# Editing a minibinder against a bacterial HEPN domain-containing protein

The target is a HEPN domain-containing protein from bacteria.

Target sequence: MKDEAKTWLDQAEESLKDAEFLYNGSRYSMAVYCCHQALEKLLKGCIVQFANQLPPKSHNLDALARQTTLKFPEIWLEDLAEITRHFWRVRYPDFQRFVYTSKESVEPTYSKTQEVFIWIKQQLPH

Starting minibinder sequence: MEAKIRSLIAKARTSKNPEVQANREKILAEFEKILRLAEAGTLEQDDNYEDYMGYLLIASDVFKGQ

The two are predicted to dock like this:
Amino acid sequence: MKDEAKTWLDQAEESLKDAEFLYNGSRYSMAVYCCHQALEKLLKGCIVQFANQLPPKSHNLDALARQTTLKFPEIWLEDLAEITRHFWRVRYPDFQRFVYTSKESVEPTYSKTQEVFIWIKQQLPH
Amino acid sequence: MEAKIRSLIAKARTSKNPEVQANREKILAEFEKILRLAEAGTLEQDDNYEDYMGYLLIASDVFKGQ
């Protein structure tokens, strides 16, 4: 694995640990924010590793996924777009009062993040 | 883009959403800033372009059906 890609992977794993800690601690808005950050960093590592390019300054997970050259299921690109919306909702709360008030409200996002993260990590060389 | 932002401004002024009411002045100021960049033709080159598009996206979601 390229050194820069490994650095992105290590940072992505730290963000996933943060998401797990926050989810288990009932801090749901920050948990989904960290889900987004984990996938963003992991996808940027994949752009370095597989496309041999500098990752763009982007928070759009579906756009980053398309730049990795990895073949994602189309439904996962939709899931990544929705996780990106959670990032914006947490970052800009001006329009929303209480979106992340229960475990059930975030559990699908948290579970999808873990599933996608594991699959992407399996594509990376040792 | 200008027409979309003007529509969002109009919706923000009359919105009954409690968060929008609480933050109306801030929301309108942000929309006005983005509108000025669009009118000047400099929006897409702005360093904060992606943040502005994210802001408009969330606003559009909230005002959907208005």

Every structure and every change in binding described here comes from computation, not from measurement.

## Trial 1: I27V/Y55F

The double edit I27V/Y55F is predicted to be deleterious, so the starting design remains the incumbent. In the binder's second helix, Ile27 touches target Asp94 and Phe95, while the shorter valine reaches only Phe95. In its third helix, Phe55 still lies against target Tyr92 and Phe95 but lacks the hydroxyl through which Tyr55 hydrogen-bonds to Asp94. Both edits remove contact with the same aspartate, and either could account for the result.

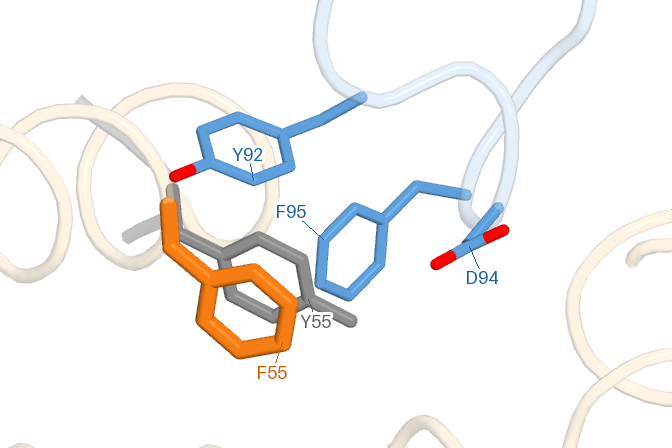
Y55F is shown with the old side chain in gray, the new one in orange, and target Tyr92, Asp94 and Phe95 in blue. The close-ups each come from a single predicted structure, whose polar contacts are dashed; some don't hold up in repeat predictions, and the text doesn't count them.

## Trial 2: K26F/V62W

With K26F/V62W, predicted binding is far weaker, and the pair is dropped. Binder Lys26 forms a salt bridge with target Asp94, and binder Val62 rests against target Phe95 and Gln96. The variant cannot be placed reliably on the target, so its contacts are unknown. Phenylalanine cannot form a salt bridge, and tryptophan may be too large for the valine's space.

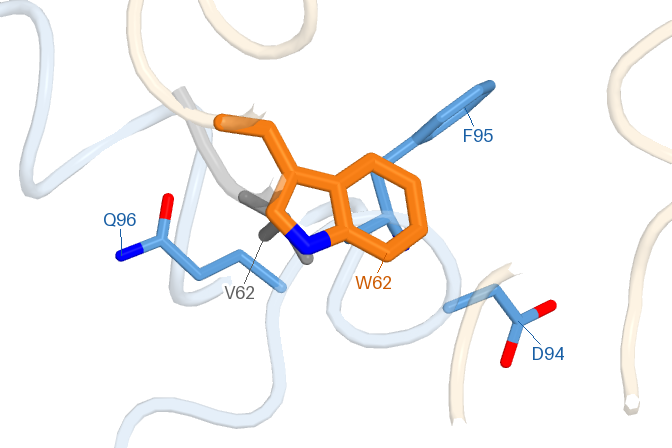
V62W is shown beside target Asp94, Phe95 and Gln96.

## Trial 3: E50R/A59K

E50R/A59K gives a large predicted loss, leaving the incumbent in place. Binder Glu50 hydrogen-bonds to target Ser58 and the backbone of His59, while binder Ala59 sits against target Phe95. No dependable model of the new complex emerges. Arginine replaces a hydrogen-bond acceptor with a donor, and lysine puts a long, charged chain where a methyl group met an aromatic ring; either change could be costly.

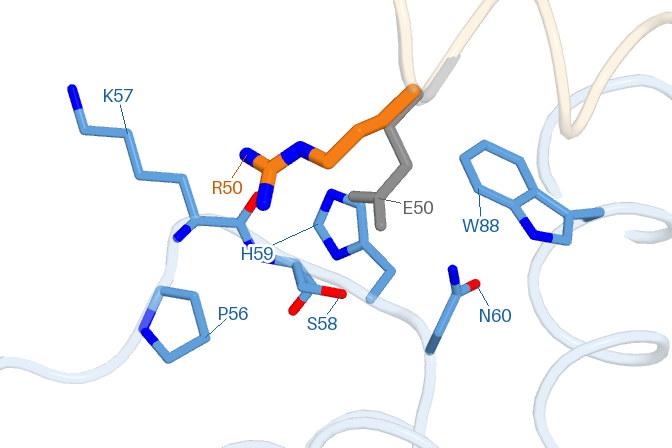
E50R is shown with the variant laid onto the incumbent's pose, near target Lys57, Ser58, His59 and Trp88.

## Trial 4: I58L/A59I

Predicted affinity falls sharply with I58L/A59I, and neither edit is kept. Binder Ile58 nestles among target Trp88, Arg89 and Phe95, and binder Ala59 meets that same phenylalanine. The variant's position is too uncertain for contacts to be assigned. Both replacements are hydrophobic, which suggests a problem of shape: leucine moves a branch point, and isoleucine is much bulkier than alanine.

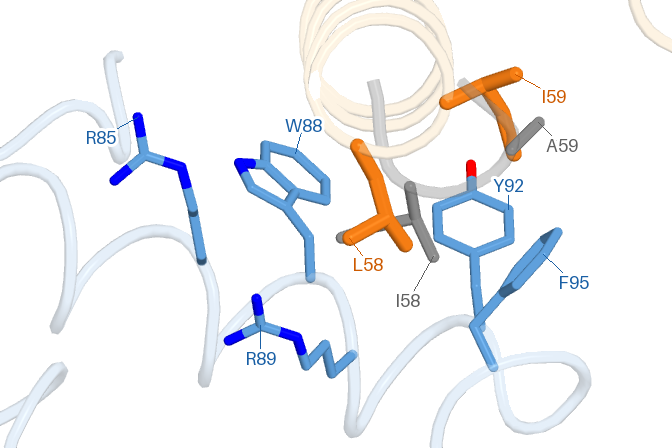
I58L/A59I is shown among target Arg85, Trp88, Arg89, Tyr92 and Phe95.

## Trial 5: E50T

E50T is predicted to be strongly deleterious and is discarded. The hydrogen bonds from binder Glu50 to target Ser58 and His59 disappear, and threonine only grazes target Lys57, His59 and Trp88. Binder Asp51 also loses its hydrogen bond to target Tyr92, and binder Leu57 parts from target Arg85. Threonine can form hydrogen bonds, but it is probably too short to make them with this loop.

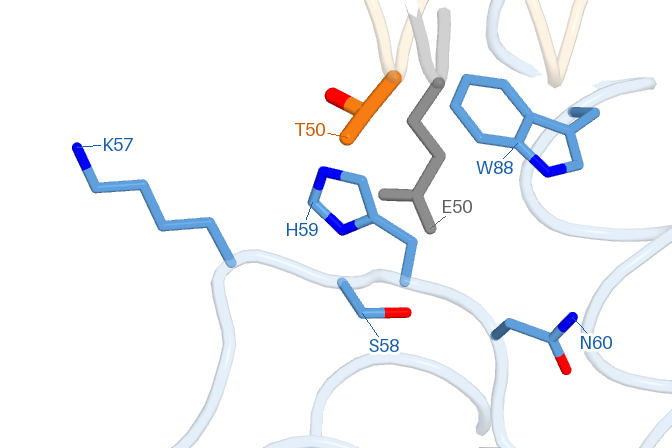
E50T is shown near target Lys57, Ser58, His59 and Trp88.

## Trial 6: F31M

F31M makes predicted binding weaker, so the incumbent stands. Phe31, in the binder's second helix, presses against target Phe95, whereas methionine hardly reaches it. The hydrogen bond from binder Asp51 to target Tyr92 is lost too, as is the contact of binder Val62 with target Gln96. A flexible chain seems a poor substitute for a broad, rigid ring here, even though both are hydrophobic.

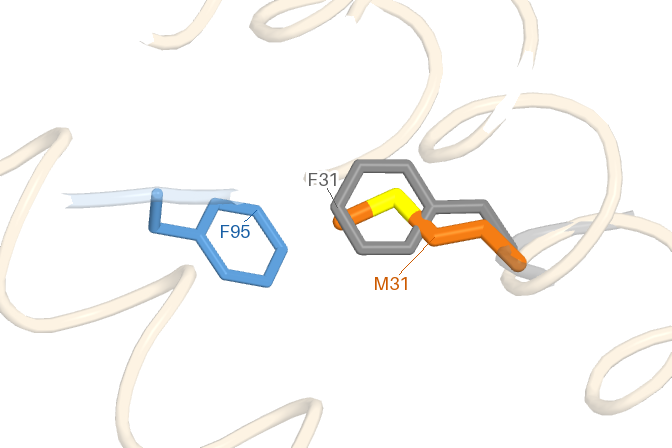
F31M is shown with target Phe95.

## Trial 7: G54A/I58V

The pair G54A/I58V brings a large predicted loss and is set aside. Binder Gly54 just brushes target Trp88, while binder Ile58, a helical turn away, contacts target Trp88, Arg89 and Phe95. The variant yields no trustworthy bound arrangement. The added methyl group may crowd the tryptophan, or the smaller valine may leave a gap; this trial cannot separate the two.

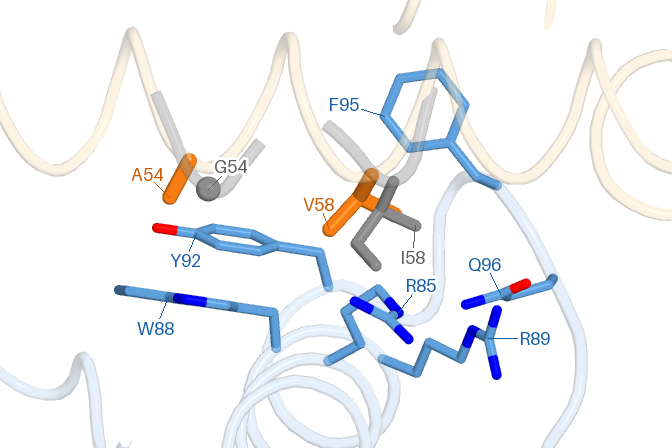
G54A/I58V is shown with target residues including Trp88, Arg89 and Phe95.

## Trial 8: L8F/E19S

With L8F/E19S, predicted affinity rises, and the variant becomes the incumbent. Binder Glu19, in the second helix, lies along target Phe95, Gln96 and Arg97. Serine stays against Phe95 and Gln96 and adds a hydrogen bond to the backbone of Arg97, although binder Val62 loses touch with target Gln96. A short polar residue may fit closer to the loop's main chain.

Position 8, in the binder's first helix, makes no consistent target contact before or after. It could still affect the binder's own fold, so the gain belongs to the pair.

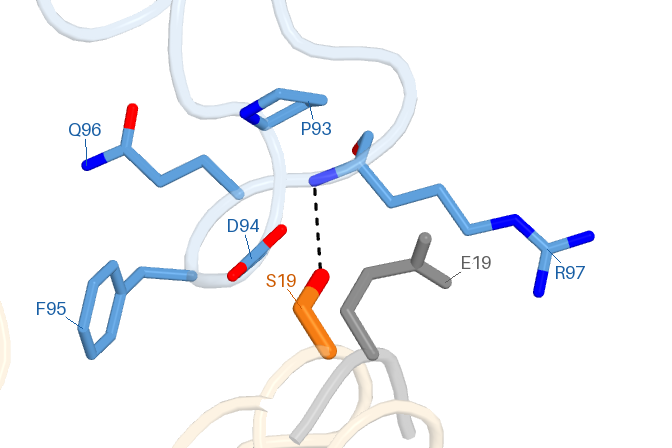
E19S is shown along the target loop from Pro93 to Arg97.

## Trial 9: E50H

On the new incumbent, E50H is predicted to be deleterious and is not retained. Binder Glu50 touches target Ser58, His59 and Trp88, hydrogen-bonding to Ser58 and the His59 backbone. Histidine exchanges all of this for contact with target Lys57. Its ring apparently cannot present acceptors where the flexible glutamate does.

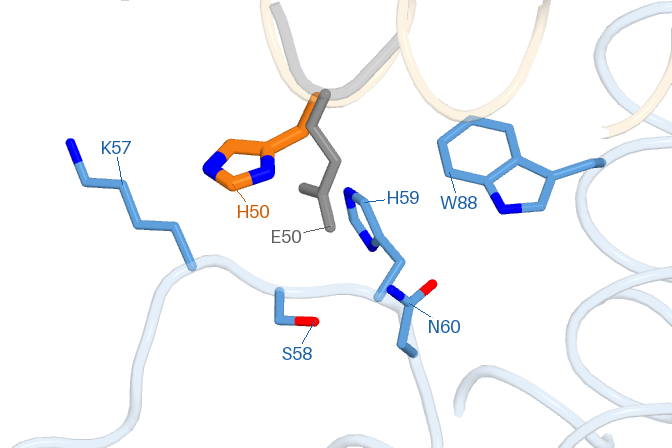
E50H is shown beside target Lys57, Ser58, His59 and Trp88.

## Trial 10: I27V

I27V alone produces a predicted loss, and isoleucine stays. This time valine retains contact with target Asp94 and Phe95, and the differences lie elsewhere. Binder Asp51 no longer touches or hydrogen-bonds to target Tyr92, and binder Tyr55 loses its close packing against target Asp94. Isoleucine's extra carbon may help position the neighboring helix. This edit could therefore explain at least part of trial 1, leaving the cost of Y55F unknown.

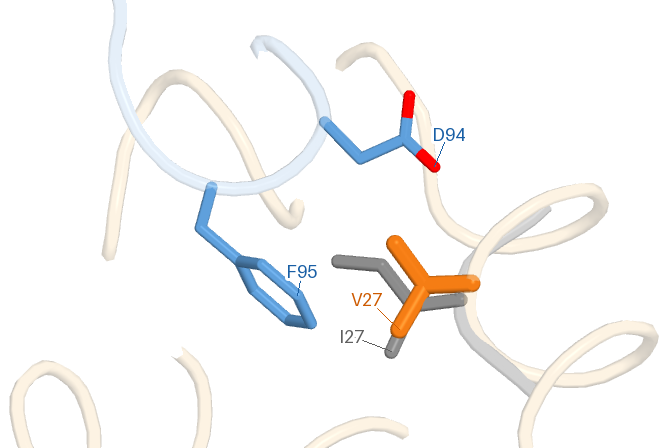
I27V is shown with target Asp94 and Phe95.

## Trial 11: D51L

Predicted binding is much weaker with D51L, which is rejected. Binder Asp51 forms a salt bridge with target Arg91, hydrogen-bonds to Tyr92 and lies against Trp88 and Tyr92. Leucine keeps the Trp88 contact and bonds to Tyr92 through its backbone, but the salt bridge is gone. Binder Tyr55 also ceases to rest on target Asp94. The two side chains are similar in shape, so the missing carboxylate is the likely cause.

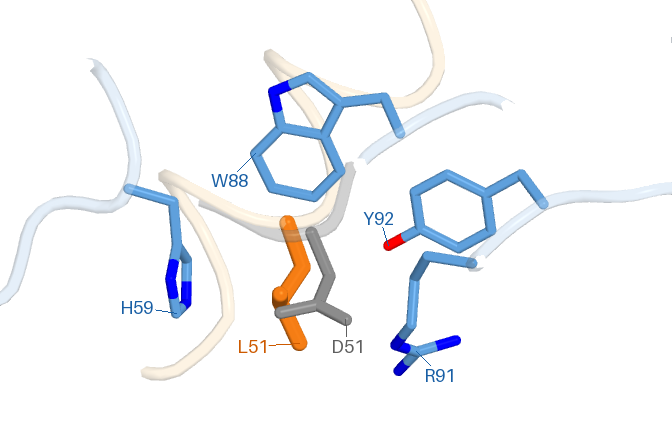
D51L is shown among target His59, Trp88, Arg91 and Tyr92.

## Trial 12: V62A

V62A is predicted to be beneficial and joins L8F/E19S in the incumbent. Near the end of the binder's third helix, alanine touches target Phe95 as valine did, and binder Ile58 gains contact with target Tyr92. The smaller side chain may let the helix settle more closely. Alanine also favors helical structure more than valine does, which could contribute.

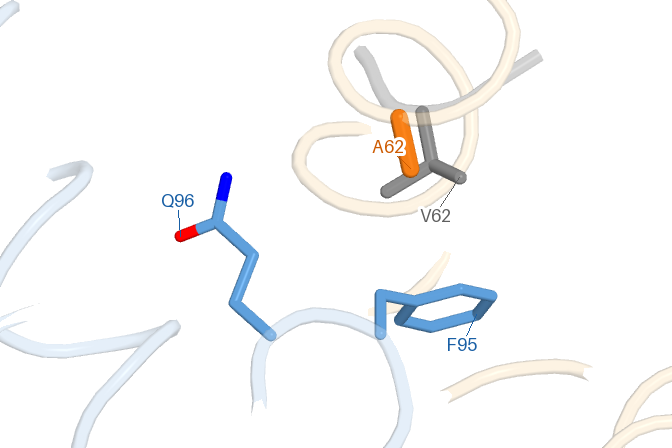
V62A is shown beside target Phe95 and Gln96.

## Trial 13: S19K/F63I

S19K/F63I causes a steep fall in predicted affinity, and the incumbent is unchanged. Binder Lys19 still meets target Phe95 but gives up serine's contact with Gln96 and hydrogen bond to the Arg97 backbone. Binder Phe63 leans on target Phe95, whereas isoleucine finds no lasting contact.

Further away, binder Ile27 and Phe31 separate from target Asp94 and Phe95 respectively, and binder Glu50 loses its hydrogen bond to target Ser58. The backbone of binder Asp51 gains one to target Tyr92. Such scattered changes suggest a shift of the whole binder, which cannot be assigned to either edit alone.

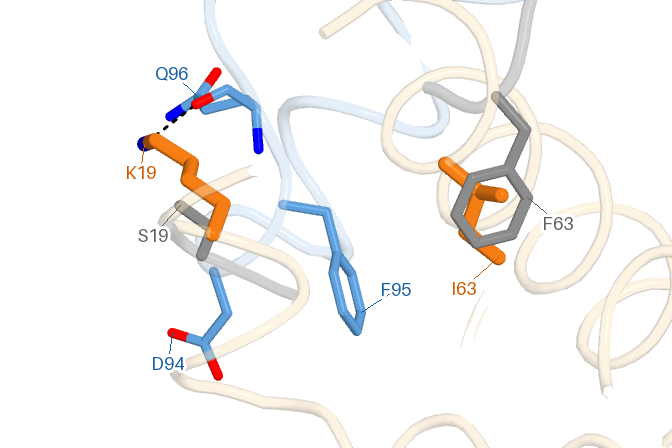
S19K/F63I is shown with the old binder laid onto the new pose, near target Asp94, Phe95 and Gln96.

## Trial 14: K26W/Y55F

K26W/Y55F is predicted to be severely deleterious and goes no further. In the incumbent, target Asp94 receives a salt bridge from binder Lys26 and a hydrogen bond from binder Tyr55. The variant has no reliably modelled complex, but neither new side chain can reproduce the interaction it replaces. Together with trial 2, this suggests that the aspartate needs its polar partners, though tryptophan's bulk could also interfere.

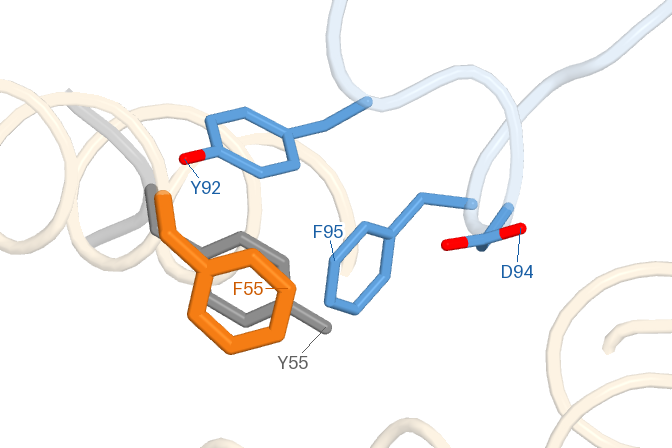
Y55F is shown with target Tyr92, Asp94 and Phe95.

## Trial 15: E50D/L57D

The result of E50D/L57D is a predicted loss, so both edits are dropped. Binder Asp50 keeps the hydrogen bond to the target's His59 backbone and the contact with Trp88, but no longer reaches Ser58. Binder Asp57 touches target Arg85 as leucine did and adds a salt bridge, while binder Asp61 loses its own bridge to that arginine. The new ion pair may thus merely replace an existing one. Binder Ile58 also trades target Tyr92 for Arg85, and binder Phe63 leaves target Phe95.

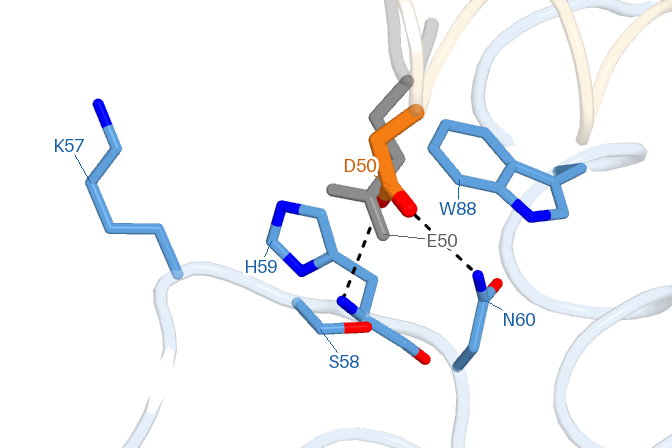
E50D is shown near target Ser58, His59 and Trp88.

## Trial 16: G54W/I58F

With G54W/I58F, predicted affinity falls a long way, and the incumbent holds. Where binder Gly54 only skimmed target Trp88, tryptophan contacts Thr84, Arg85 and Trp88 and hydrogen-bonds to Asn60. Binder Glu50 also bonds to target Asn60 but no longer rests against His59. Binder Phe58 keeps target Trp88 and Arg89 while losing Tyr92 and Phe95, and target Arg85 loses its contact with binder Leu57 and its salt bridge with binder Asp61. The large rings seem to make new contacts at the expense of more valuable ones.

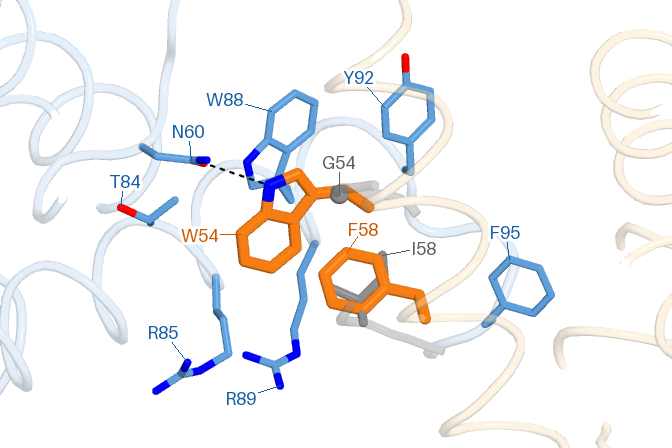
G54W/I58F is shown among target Asn60, Thr84, Arg85, Trp88, Arg89, Tyr92 and Phe95.

## Trial 17: N23R

N23R is predicted to be roughly neutral, and the incumbent keeps asparagine. Binder Asn23, in the second helix, touches target Asp94 and hydrogen-bonds to its backbone. Arginine preserves the contact, loses the bond and extends to target Arg97. The exchange plausibly balances out.

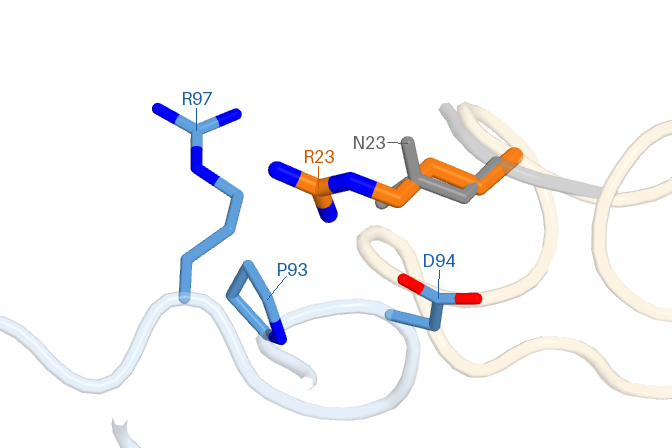
N23R is shown beside target Pro93, Asp94 and Arg97.

## Trial 18: A59Y

A59Y leads to a large predicted loss and is not carried forward. The methyl group of binder Ala59 lies directly against target Phe95, and with tyrosine there the binder's placement becomes uncertain. Lysine and isoleucine at this position accompanied similar results in trials 3 and 4. These side chains differ chemically but are all larger than alanine, making lack of room the simplest inference.

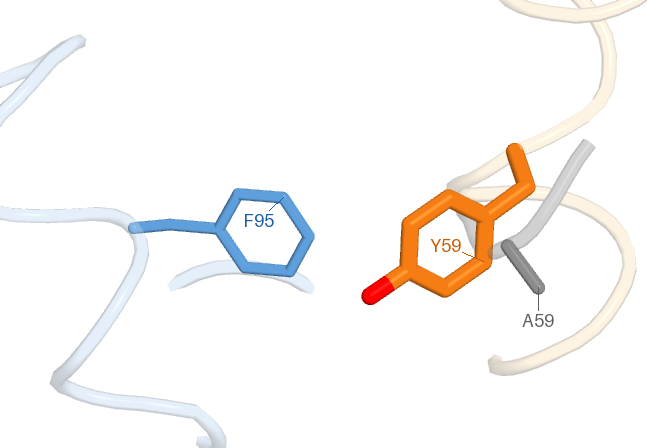
A59Y is shown with target Phe95.

## Trial 19: A62F

Predicted binding is weaker with A62F, so alanine remains. Binder Phe62 keeps alanine's contact with target Phe95 and also reaches Gln96. Meanwhile, binder Ser19 loses its contact with target Gln96 and its hydrogen bond to the Arg97 backbone. The ring may push this loop away from the serine, a reading consistent with the results for alanine in trial 12 and the tryptophan-containing pair in trial 2.

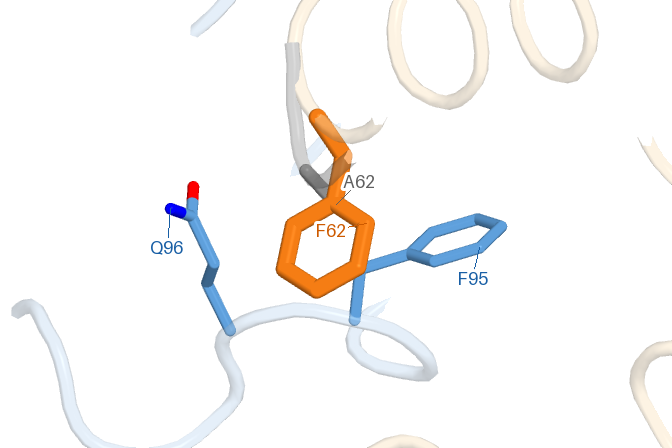
A62F is shown beside target Phe95 and Gln96.

## The final design and what this target wants

The best design is the incumbent from trial 12, carrying L8F/E19S/V62A. Its predicted binding is far stronger than that of the starting design, and its interface is modelled with confidence.

Final sequence: MEAKIRSFIAKARTSKNPSVQANREKILAEFEKILRLAEAGTLEQDDNYEDYMGYLLIASDAFKGQ

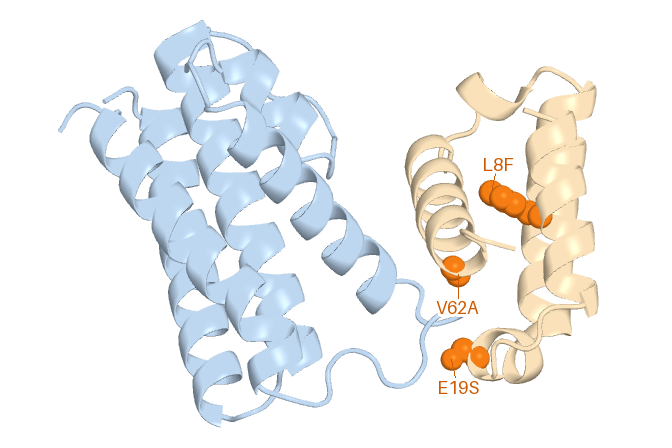
The whole final complex is shown with the target in pale blue, the binder in pale orange, and the side chains changed by L8F/E19S/V62A as orange spheres.

The predictions favor a closely fitted, mostly hydrophobic pocket around target Phe95, lined by binder Val20, Ile27, Phe31, Tyr55, Ile58, Ala59, Ala62 and Phe63. Single edits support isoleucine at 27, an aromatic ring at 31 and small side chains at 59 and 62. The case for keeping binder Gly54, Ile58 and Phe63 rests on paired edits and is less certain.

Around this pocket, the models favor matched polar groups. Binder position 50 does best with glutamate reaching target Ser58 and the His59 backbone, and position 51 with a carboxylate facing target Arg91 and Tyr92. Binder Lys26 and Tyr55 supply a positive charge and a hydroxyl to target Asp94, and binder Ser19 bonds to the target's Arg97 backbone, though none of these is edited alone. Binder Asp61, never edited, pairs with target Arg85 and Arg89, while binder position 23 tolerates either asparagine or arginine.

The predictions argue against adding bulk to the target-facing side of the third helix, trimming the pocket wall at positions 27 and 31, and replacing the acidic residues at 50 and 51. They also give little reason to pursue a new contact that displaces those already holding the target's loops.